# Substitutions in a minibinder against an archaeal MoaD/ThiS protein

The target is a MoaD/ThiS family protein from a Candidatus Lokiarchaeota archaeon.

Its sequence, possibly one domain of the full protein: MNIHTDPINSIRRLDMPKVRMKLLNMFRIDLGKKEVEYEGETMRDIISQFVEEHKDKIKPKLLDDGLLREENIILLNGRDIKYLDEYDTKVKEGDEIHLSIALGGG

The 71-residue starting minibinder: SREKRELDSLHEQAKAAETVDELLPILDQFDDVQERMEKKGMPITKSDRGKMAFAQRKTLRFEKEEAEADD

Modelled complex:
């Protein structure tokens, strides 16, 4: 947070995108939550808040330096972020994320 | 059991689905059933997980195809 008397940083910007994150499979089961919501400008902002809030319920093998390892599946509006800009992908108000762990073959 | 029939029905729906938008609700419904089974102490078999994995793989395949078509 910037302390140079910038009131926007003190009050949180009113235009910060709000994003819904739908939890699937192991994430939903282990956290006991179907959906969580965060405000931020990038996927990094959203995922880092998710990890920071819930890391005590996320298996450590799924984590990497405050974010999620690449073997997790992270879709932004149905598009895997590995086909976008990964954690640098910008989000927009009303965007929807689906978060899941890759399931073993069948 | 009802739960096993629901998993079979979801598997058939996943096989018939043609878009990511159709598959995402199916993945959510698989989790609804799994949650109920776990609350009832019912085992989740390898076959059950296979149906869930199939739907997930199909979702990822369609997502890749849709992303390439938007190119």
């Amino acid at each position: 947070m910037n302390i140079h008397t910038d009131p926007i940083n003190s009050i949180r910007r009113l235009d910060m995108p709000k994003v819904r994150m739908k939890l699937l499979n192991m994430f939903r089961i282990d956290l006991g939550k179907k959906e969580v919501e965060y405000e931020g400008e990038t996927m990094r902002d959203i995922i880092s808040q998710f990890v920071e809030e819930h890391k005590d319920k996320i298996k450590p093998k799924l984590l990497d330096d405050g974010l999620l390892r690449e073997e997790n599946i992270i879709l932004l509006n149905g598009r895997d972020i590995k086909y976008l800009d990964e954690y640098d992908t910008k989000v927009k108000e009303g965007d929807e994320i689906h978060l899941s762990i890759a399931l073993g073959g069948g | 059991s009802r739960e096993k029939r629901e998993l079979d029905s979801l598997h058939e729906q996943a096989k018939a689905a043609e878009t990511v938008d159709e598959l995402l609700p199916i993945l959510d419904q698989f989790d609804d059933v799994q949650e109920r089974m776990e609350k009832k102490g019912m085992p989740i078999t390898k076959s059950d997980r296979g149906k869930m994995a199939f739907a997930q793989r199909k979702t990822l395949r369609f997502e890749k195809e849709e992303a390439e078509a938007d190119d």

The site includes the target's strand residues Leu24, Ile73, Leu75 and His98, helical Arg28 and Ile29, and loops around Arg79 and Leu103. The binder faces it with helices 2 and 3.

All structures and outcomes here are computed rather than measured, so real binding may differ. Each round is made from and compared with the reference, the best design so far, and its substitutions carry forward only if it becomes the new reference.

## Round 1: E63R

Glu63, on binder helix 3, lies against target Arg79, Asp80 and Tyr83, forming a salt bridge with Arg79 and a hydrogen bond to the Asp80 backbone. With arginine here, the design ranks far worse and cannot be placed confidently on the target. A long, positive side chain probably fits poorly beside Arg79.

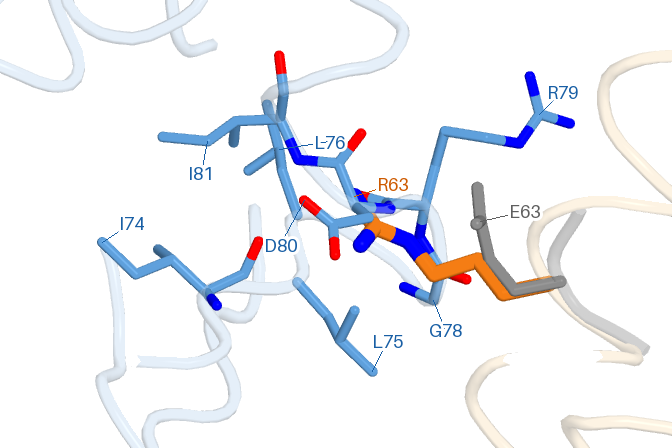
E63R laid onto the earlier design's pose, with the old side chain gray, the new one orange, and target residues including Arg79 and Asp80 blue. In every panel, a dashed line is a polar contact in that particular model; the text follows the consensus of the predictions, so the two can differ.

## Round 2: D31E

Asp31, on binder helix 2, touches target Leu24 and Arg28 and hydrogen-bonds to the backbone of Asn25. Predicted binding is far weaker with glutamate, and no reliable complex emerges. Since the charge is unchanged, the extra methylene likely pushes the carboxylate past its backbone partner.

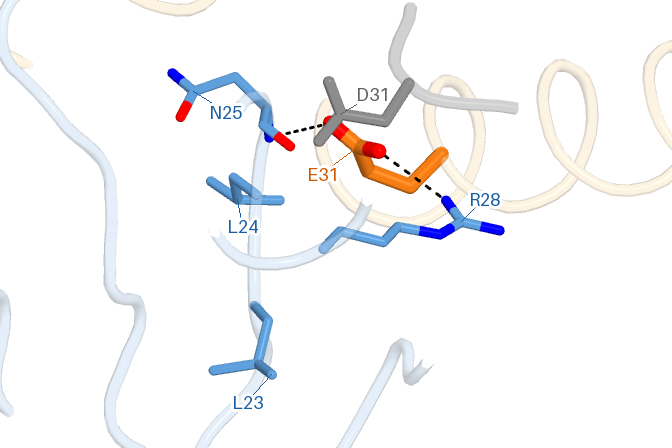
D31E beside target Leu24, Asn25 and Arg28.

## Round 3: L24N + A67D

The binder's Leu24 rests on target His98, and its Ala67 on target Arg79. Making both polar sends computed binding sharply down and leaves the binder's placement uncertain. Losing hydrophobic cover over His98 is a plausible cause, though either substitution could be responsible.

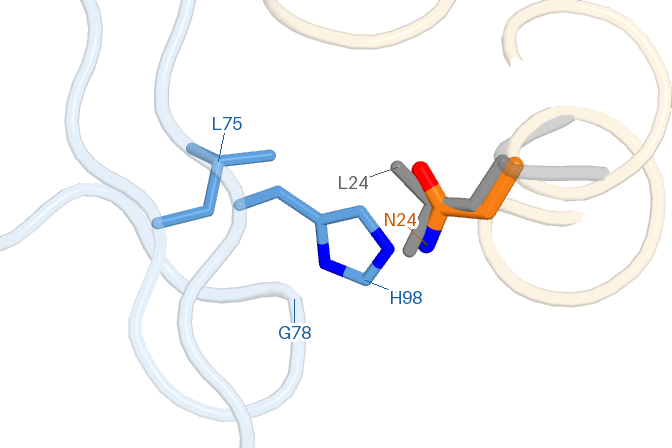
L24N laid onto the earlier design's pose, near target Leu75, Gly78 and His98.

## Round 4: L60V

Leu60, on binder helix 3, makes a hydrophobic contact with target Ile73. Valine is predicted to be very harmful, with no dependable binding arrangement. It may be too short to reach Ile73, and its branching near the backbone suits a helix less well.

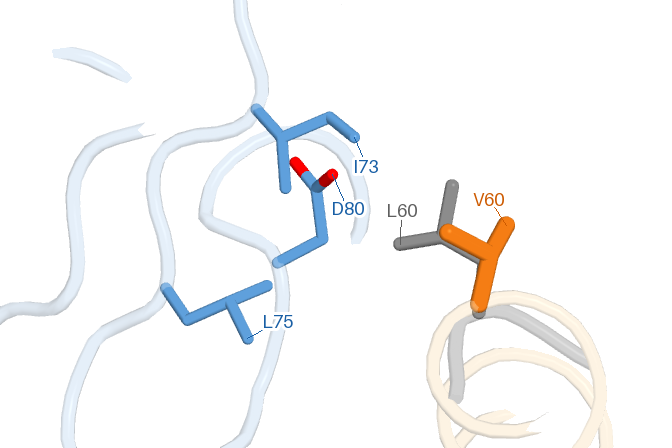
L60V with target Ile73, Leu75 and Asp80.

## Round 5: L27R

Leu27, on binder helix 2, only grazes the target's Leu24. The arginine variant ranks far worse, and its position on the target is unresolved. So light a contact hardly explains the loss; the cost may instead come from bringing a charge against a hydrophobic surface.

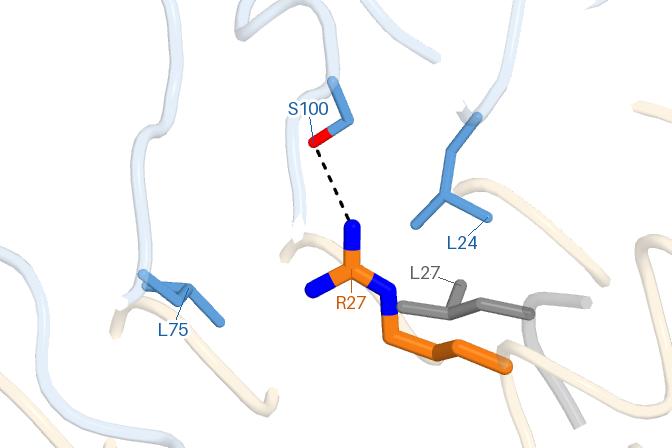
L27R near target Leu24, Leu75 and Ser100.

## Round 6: E63N

Binder Glu63, with its salt bridge to target Arg79 and hydrogen bond to the Asp80 backbone, becomes a shorter, neutral asparagine. Predicted affinity increases greatly, making this the new reference.

Asn63 gives up the salt bridge but hydrogen-bonds to the backbones of both Gly78 and Asp80, while still touching Arg79 and Tyr83. A close fit to this target loop seems to matter more than charge pairing.

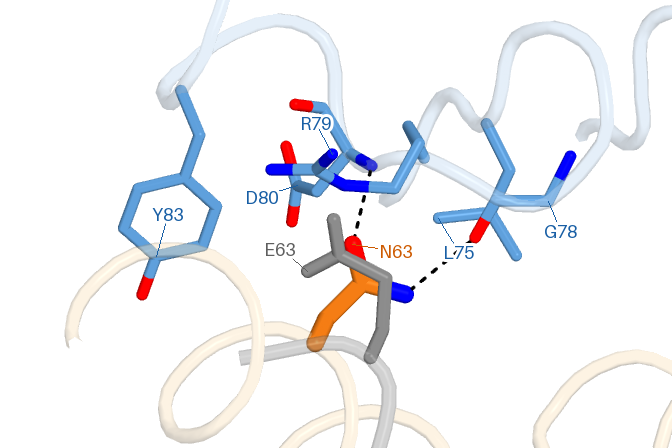
E63N against target Gly78, Arg79, Asp80 and Tyr83.

## Round 7: Q56F

Gln56, on binder helix 3, nestles against target Ile73, Ala102 and Leu103 and hydrogen-bonds to the backbones of Ile101 and Leu103. Phenylalanine makes predicted binding much weaker, and no convincing complex forms. Despite the greasy neighbors, this spot probably needs the amide: a bulky ring cannot replace those hydrogen bonds.

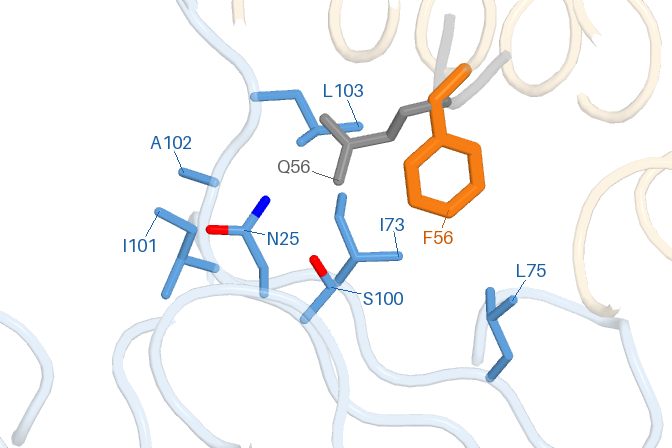
Q56F among target Ile73, Ile101, Ala102 and Leu103.

## Round 8: D32E + N63D

Binder Asp32 forms salt bridges with target Arg28 and Lys34, while Asn63 holds the backbone of target Gly78 and Asp80. The pair of substitutions ranks about the same, so the reference stays.

Glu32 scarcely reaches Arg28. Asp63 trades the Gly78 bond for an Arg79 salt bridge, but sits near the like charge of Asp80. Binder Lys64 and Ala67 gain contacts with Tyr83 and Arg79, respectively, so gains and losses may cancel.

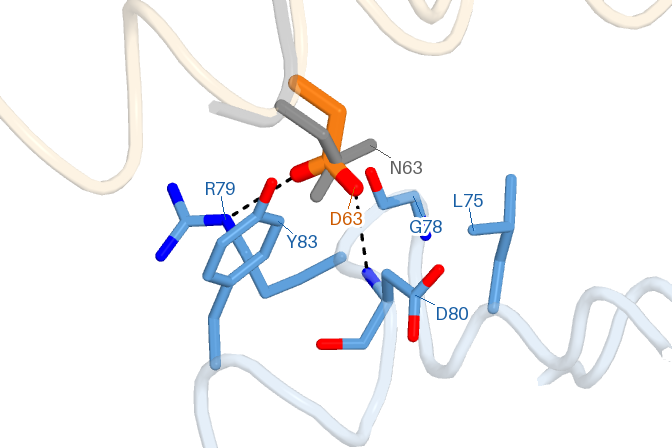
N63D beside target Gly78, Arg79 and Asp80.

## Round 9: Q34H

Gln34, on binder helix 2, brushes target Ile29. Histidine is predicted to be harmless but no improvement, and is not kept. It makes no lasting target contact, suggesting a peripheral position. Elsewhere, binder Asp31 gains a salt bridge with target Arg28 and binder Met52 meets Leu103, without evident benefit.

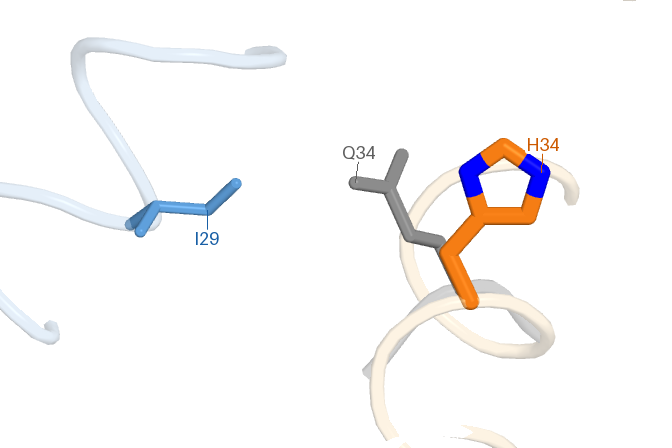
Q34H near target Ile29.

## Round 10: A53W

Ala53, on binder helix 3, is just within reach of target Leu103 and Gly104. Computed binding holds steady with tryptophan, and the reference is unchanged. The ring lies against both residues, and binder Gln56 adds a hydrogen bond to target Ser100. Packing on this glycine-rich, possibly mobile tail may be worth little.

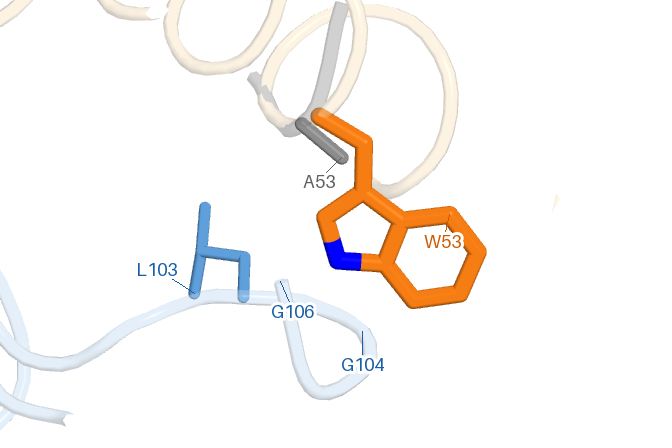
A53W with target Leu103, Gly104 and Gly106.

## Round 11: E35I + E66L

Binder Glu35 leans on target Arg28 and forms a salt bridge with it, while Glu66 hardly meets target Arg79. With both made hydrophobic, the design ranks better and becomes the reference.

Ile35 covers Arg28 and Ile29, Leu66 lies along Arg79, and binder Lys64 picks up target Tyr83. An arginine's hydrocarbon stem offers a packing surface, which may explain the gain, though neither substitution can be credited alone.

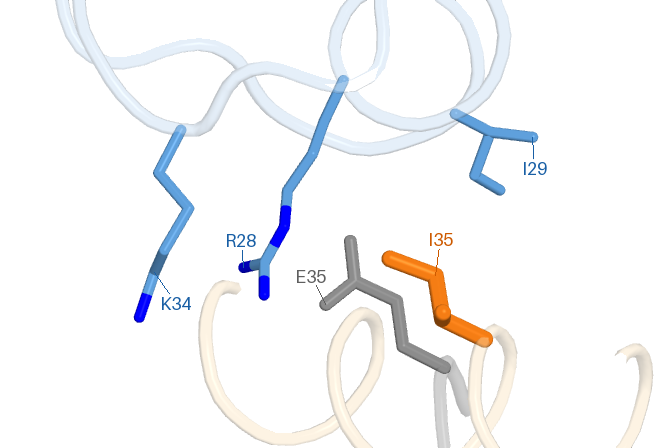
E35I beside target Arg28, Ile29 and Lys34.

## Round 12: L24Y + A67S

In the reference, binder Leu24 contacts target His98 and Ala67 contacts target Tyr83. Predicted affinity decreases steeply when they become tyrosine and serine.

Tyr24 keeps His98, reaches target Leu75 and Gly78, and hydrogen-bonds to the Gly78 backbone; Ser67 stays on Tyr83. However, binder Val20 loses Gly78 and Asp32 loses its salt bridge to target Lys34. The larger ring may displace helix 2, although serine could share the blame.

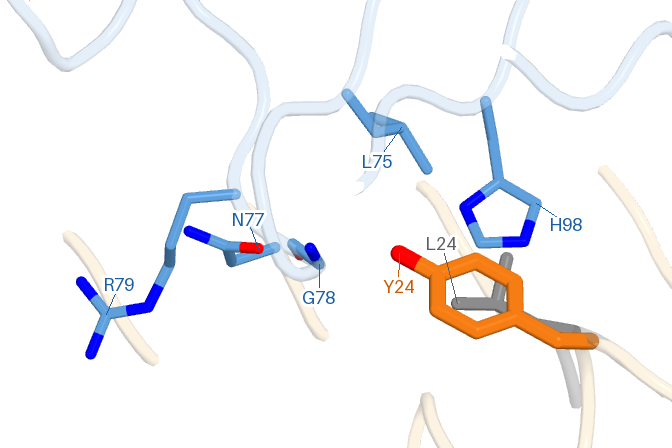
L24Y among target Leu75, Gly78 and His98.

## Round 13: D31F + N63D

Both binder residues hydrogen-bond to the target backbone, Asp31 at Asn25 and Asn63 at Gly78 and Asp80. Together the substitutions are predicted to be very harmful.

Phe31 touches target Leu24, Asn25, Arg28 and Leu103 but loses the hydrogen bond. Asp63 again pairs with Arg79 close to negative Asp80. Because N63D is tolerated alongside D32E in round 8, D31F is the likelier cause.

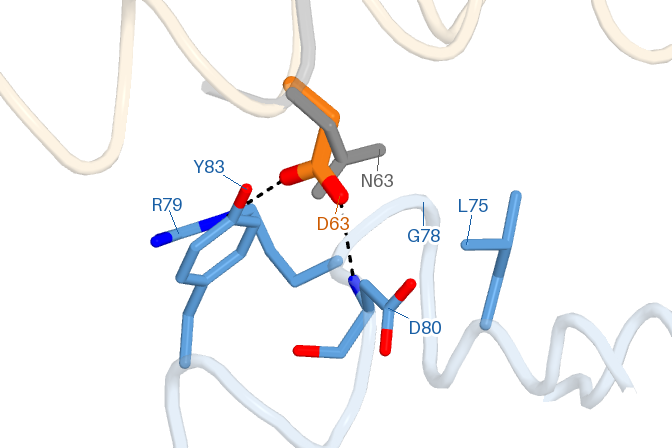
N63D with target Arg79, Asp80 and Tyr83.

## Round 14: E38L

Glu38, on binder helix 2, makes only glancing contact with target Ile29. Predicted binding is essentially unchanged with leucine, which is not carried forward. Leu38 does settle onto Ile29, but that contact alone appears to add little.

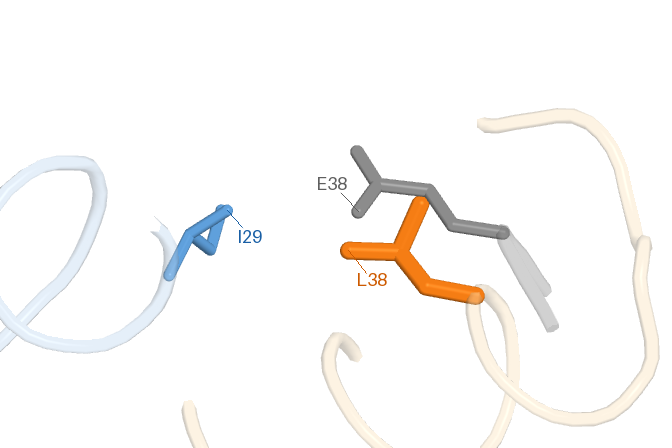
E38L beside target Ile29.

## Round 15: L27K + D31M

Binder Leu27 now rests on the target's Leu24, as does Asp31, which also meets target Arg28 and bonds to the Asn25 backbone. This variant ranks worse.

Lys27 keeps its contact, and Met31 spreads over target Leu24, Asn25, Arg28 and Ile29 without the hydrogen bond. Binder Asp28 loses a backbone hydrogen bond to Arg28, Ile35 leaves Ile29, and Lys64 leaves target Tyr83. The missing Asn25 bond, the new charge or both may be responsible.

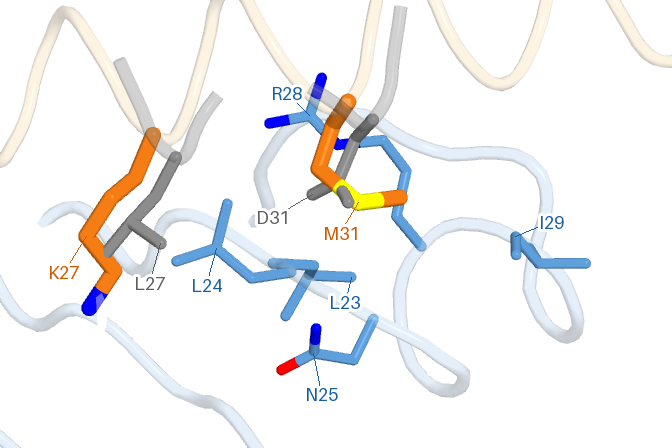
D31M and L27K near target Leu24, Asn25, Arg28 and Ile29.

## Round 16: E38M + N63A

Binder Glu38 skims target Ile29, and Asn63 bonds to the backbone of target Gly78 and Asp80. Computed binding goes up with methionine and alanine, and both enter the reference.

Met38 packs against Ile29. Ala63 fits against target Leu75, Arg79 and Asp80, with a backbone-to-backbone hydrogen bond to Asp80. Binder Leu66 gains Gly78, Ala67 gains Arg79 and Gln56 bonds to target Ser100, though Asp32 loses target Lys34. Alanine may let helix 3 sit closer, but its share cannot be separated from methionine's.

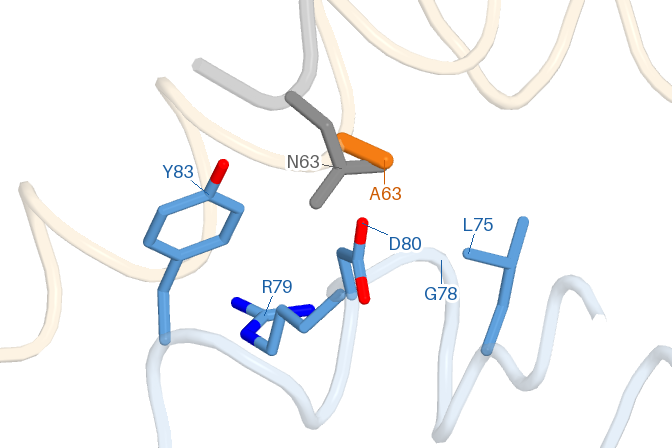
N63A against target Leu75, Arg79 and Asp80.

## Round 17: L66I

Binder Leu66 lies on target Gly78 and Arg79. Its isomer isoleucine ranks about level, so leucine stays. Ile66 touches the same residues, suggesting that the exact branching matters little here.

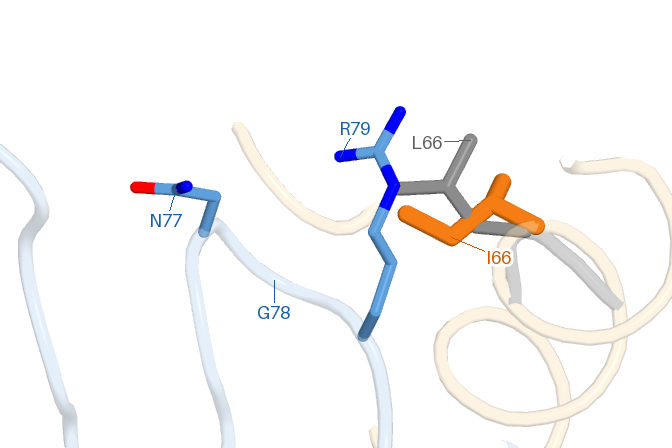
L66I with target Asn77, Gly78 and Arg79.

## Round 18: D28Y + A67V

Binder Asp28 forms salt bridges with target Arg28 and Lys34, and its backbone hydrogen-bonds to Arg28. Binder Ala67 touches target Arg79, Tyr83 and Leu84. Predicted affinity hardly moves, and neither substitution is kept.

Tyr28 retains the backbone bond, lies on target Lys22, Leu24 and His98, and hydrogen-bonds to His98. Val67 keeps alanine's partners. The new packing may offset the lost salt bridges and contacts shed by binder Asp31, Ala63 and Asp70.

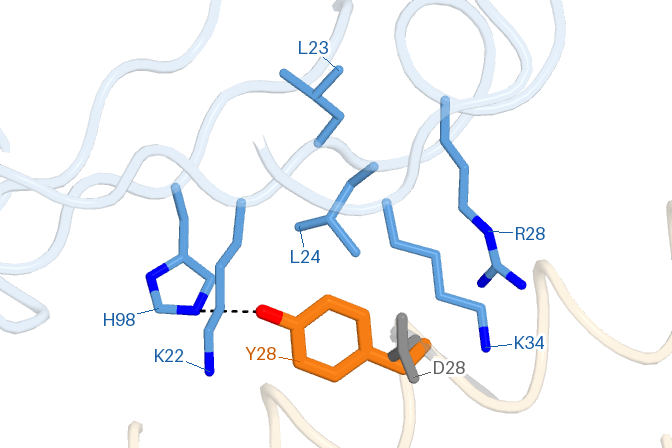
D28Y among target Lys22, Leu24, Arg28 and His98.

## Round 19: D28M + A53M

Methionines replace binder Asp28, paired with target Arg28 and Lys34, and Ala53, at the edge of target Leu103. The combination is predicted to be harmless, with no gain, and the reference stands.

Met28 keeps the backbone bond to Arg28 and exchanges the salt bridges for packing on target Lys22 and Leu24. Met53 reaches Leu103 and Gly104. Both positions seem to accept quite different side chains.

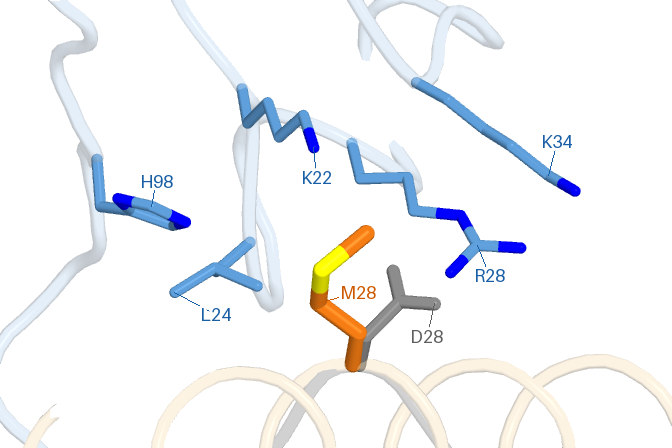
D28M near target Lys22, Leu24, Arg28 and Lys34.

## The resulting design: E35I + E38M + E63A + E66L

The overall best is the round 16 design, which ranks far better than the start and has a confidently predicted interface.

Its sequence: SREKRELDSLHEQAKAAETVDELLPILDQFDDVQIRMMKKGMPITKSDRGKMAFAQRKTLRFAKELAEADD

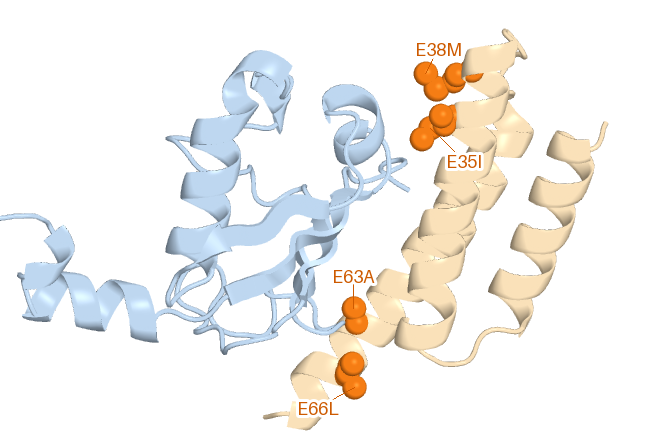
The whole final complex, with the target pale blue, the binder pale orange and side chains that differ from the start as orange spheres.

## What this target wants from a binder

The predictions favor well-fitted polar contacts to the target's backbone: binder Asp31 at Asn25, and Gln56 at Ile101 and Leu103. Every variant replacing either ranks worse, even the conservative D31E. They also favor keeping the binder's leucines at 24, 27 and 60, facing target His98, Leu24 and Ile73 respectively, though position 24 is only changed in pairs.

At binder position 63, the predictions favor a compact side chain against the target's Gly78 to Asp80 loop. Asparagine far outranks glutamate, the best design has alanine, and a salt bridge appears unnecessary. Hydrophobic residues at 35 and 38, by target Ile29, and at 66, along Arg79, belong to favored combinations, though none is shown to help alone. Binder positions 28, 32, 34 and 53 tolerate the replacements tried without a predicted gain.

The predictions argue against arginine at binder position 27 or 63, valine at 60, and longer or aromatic side chains in place of Asp31 or Gln56. Touching more of the target is not enough to raise predicted affinity, especially when it costs one of those two residues its hold on the backbone.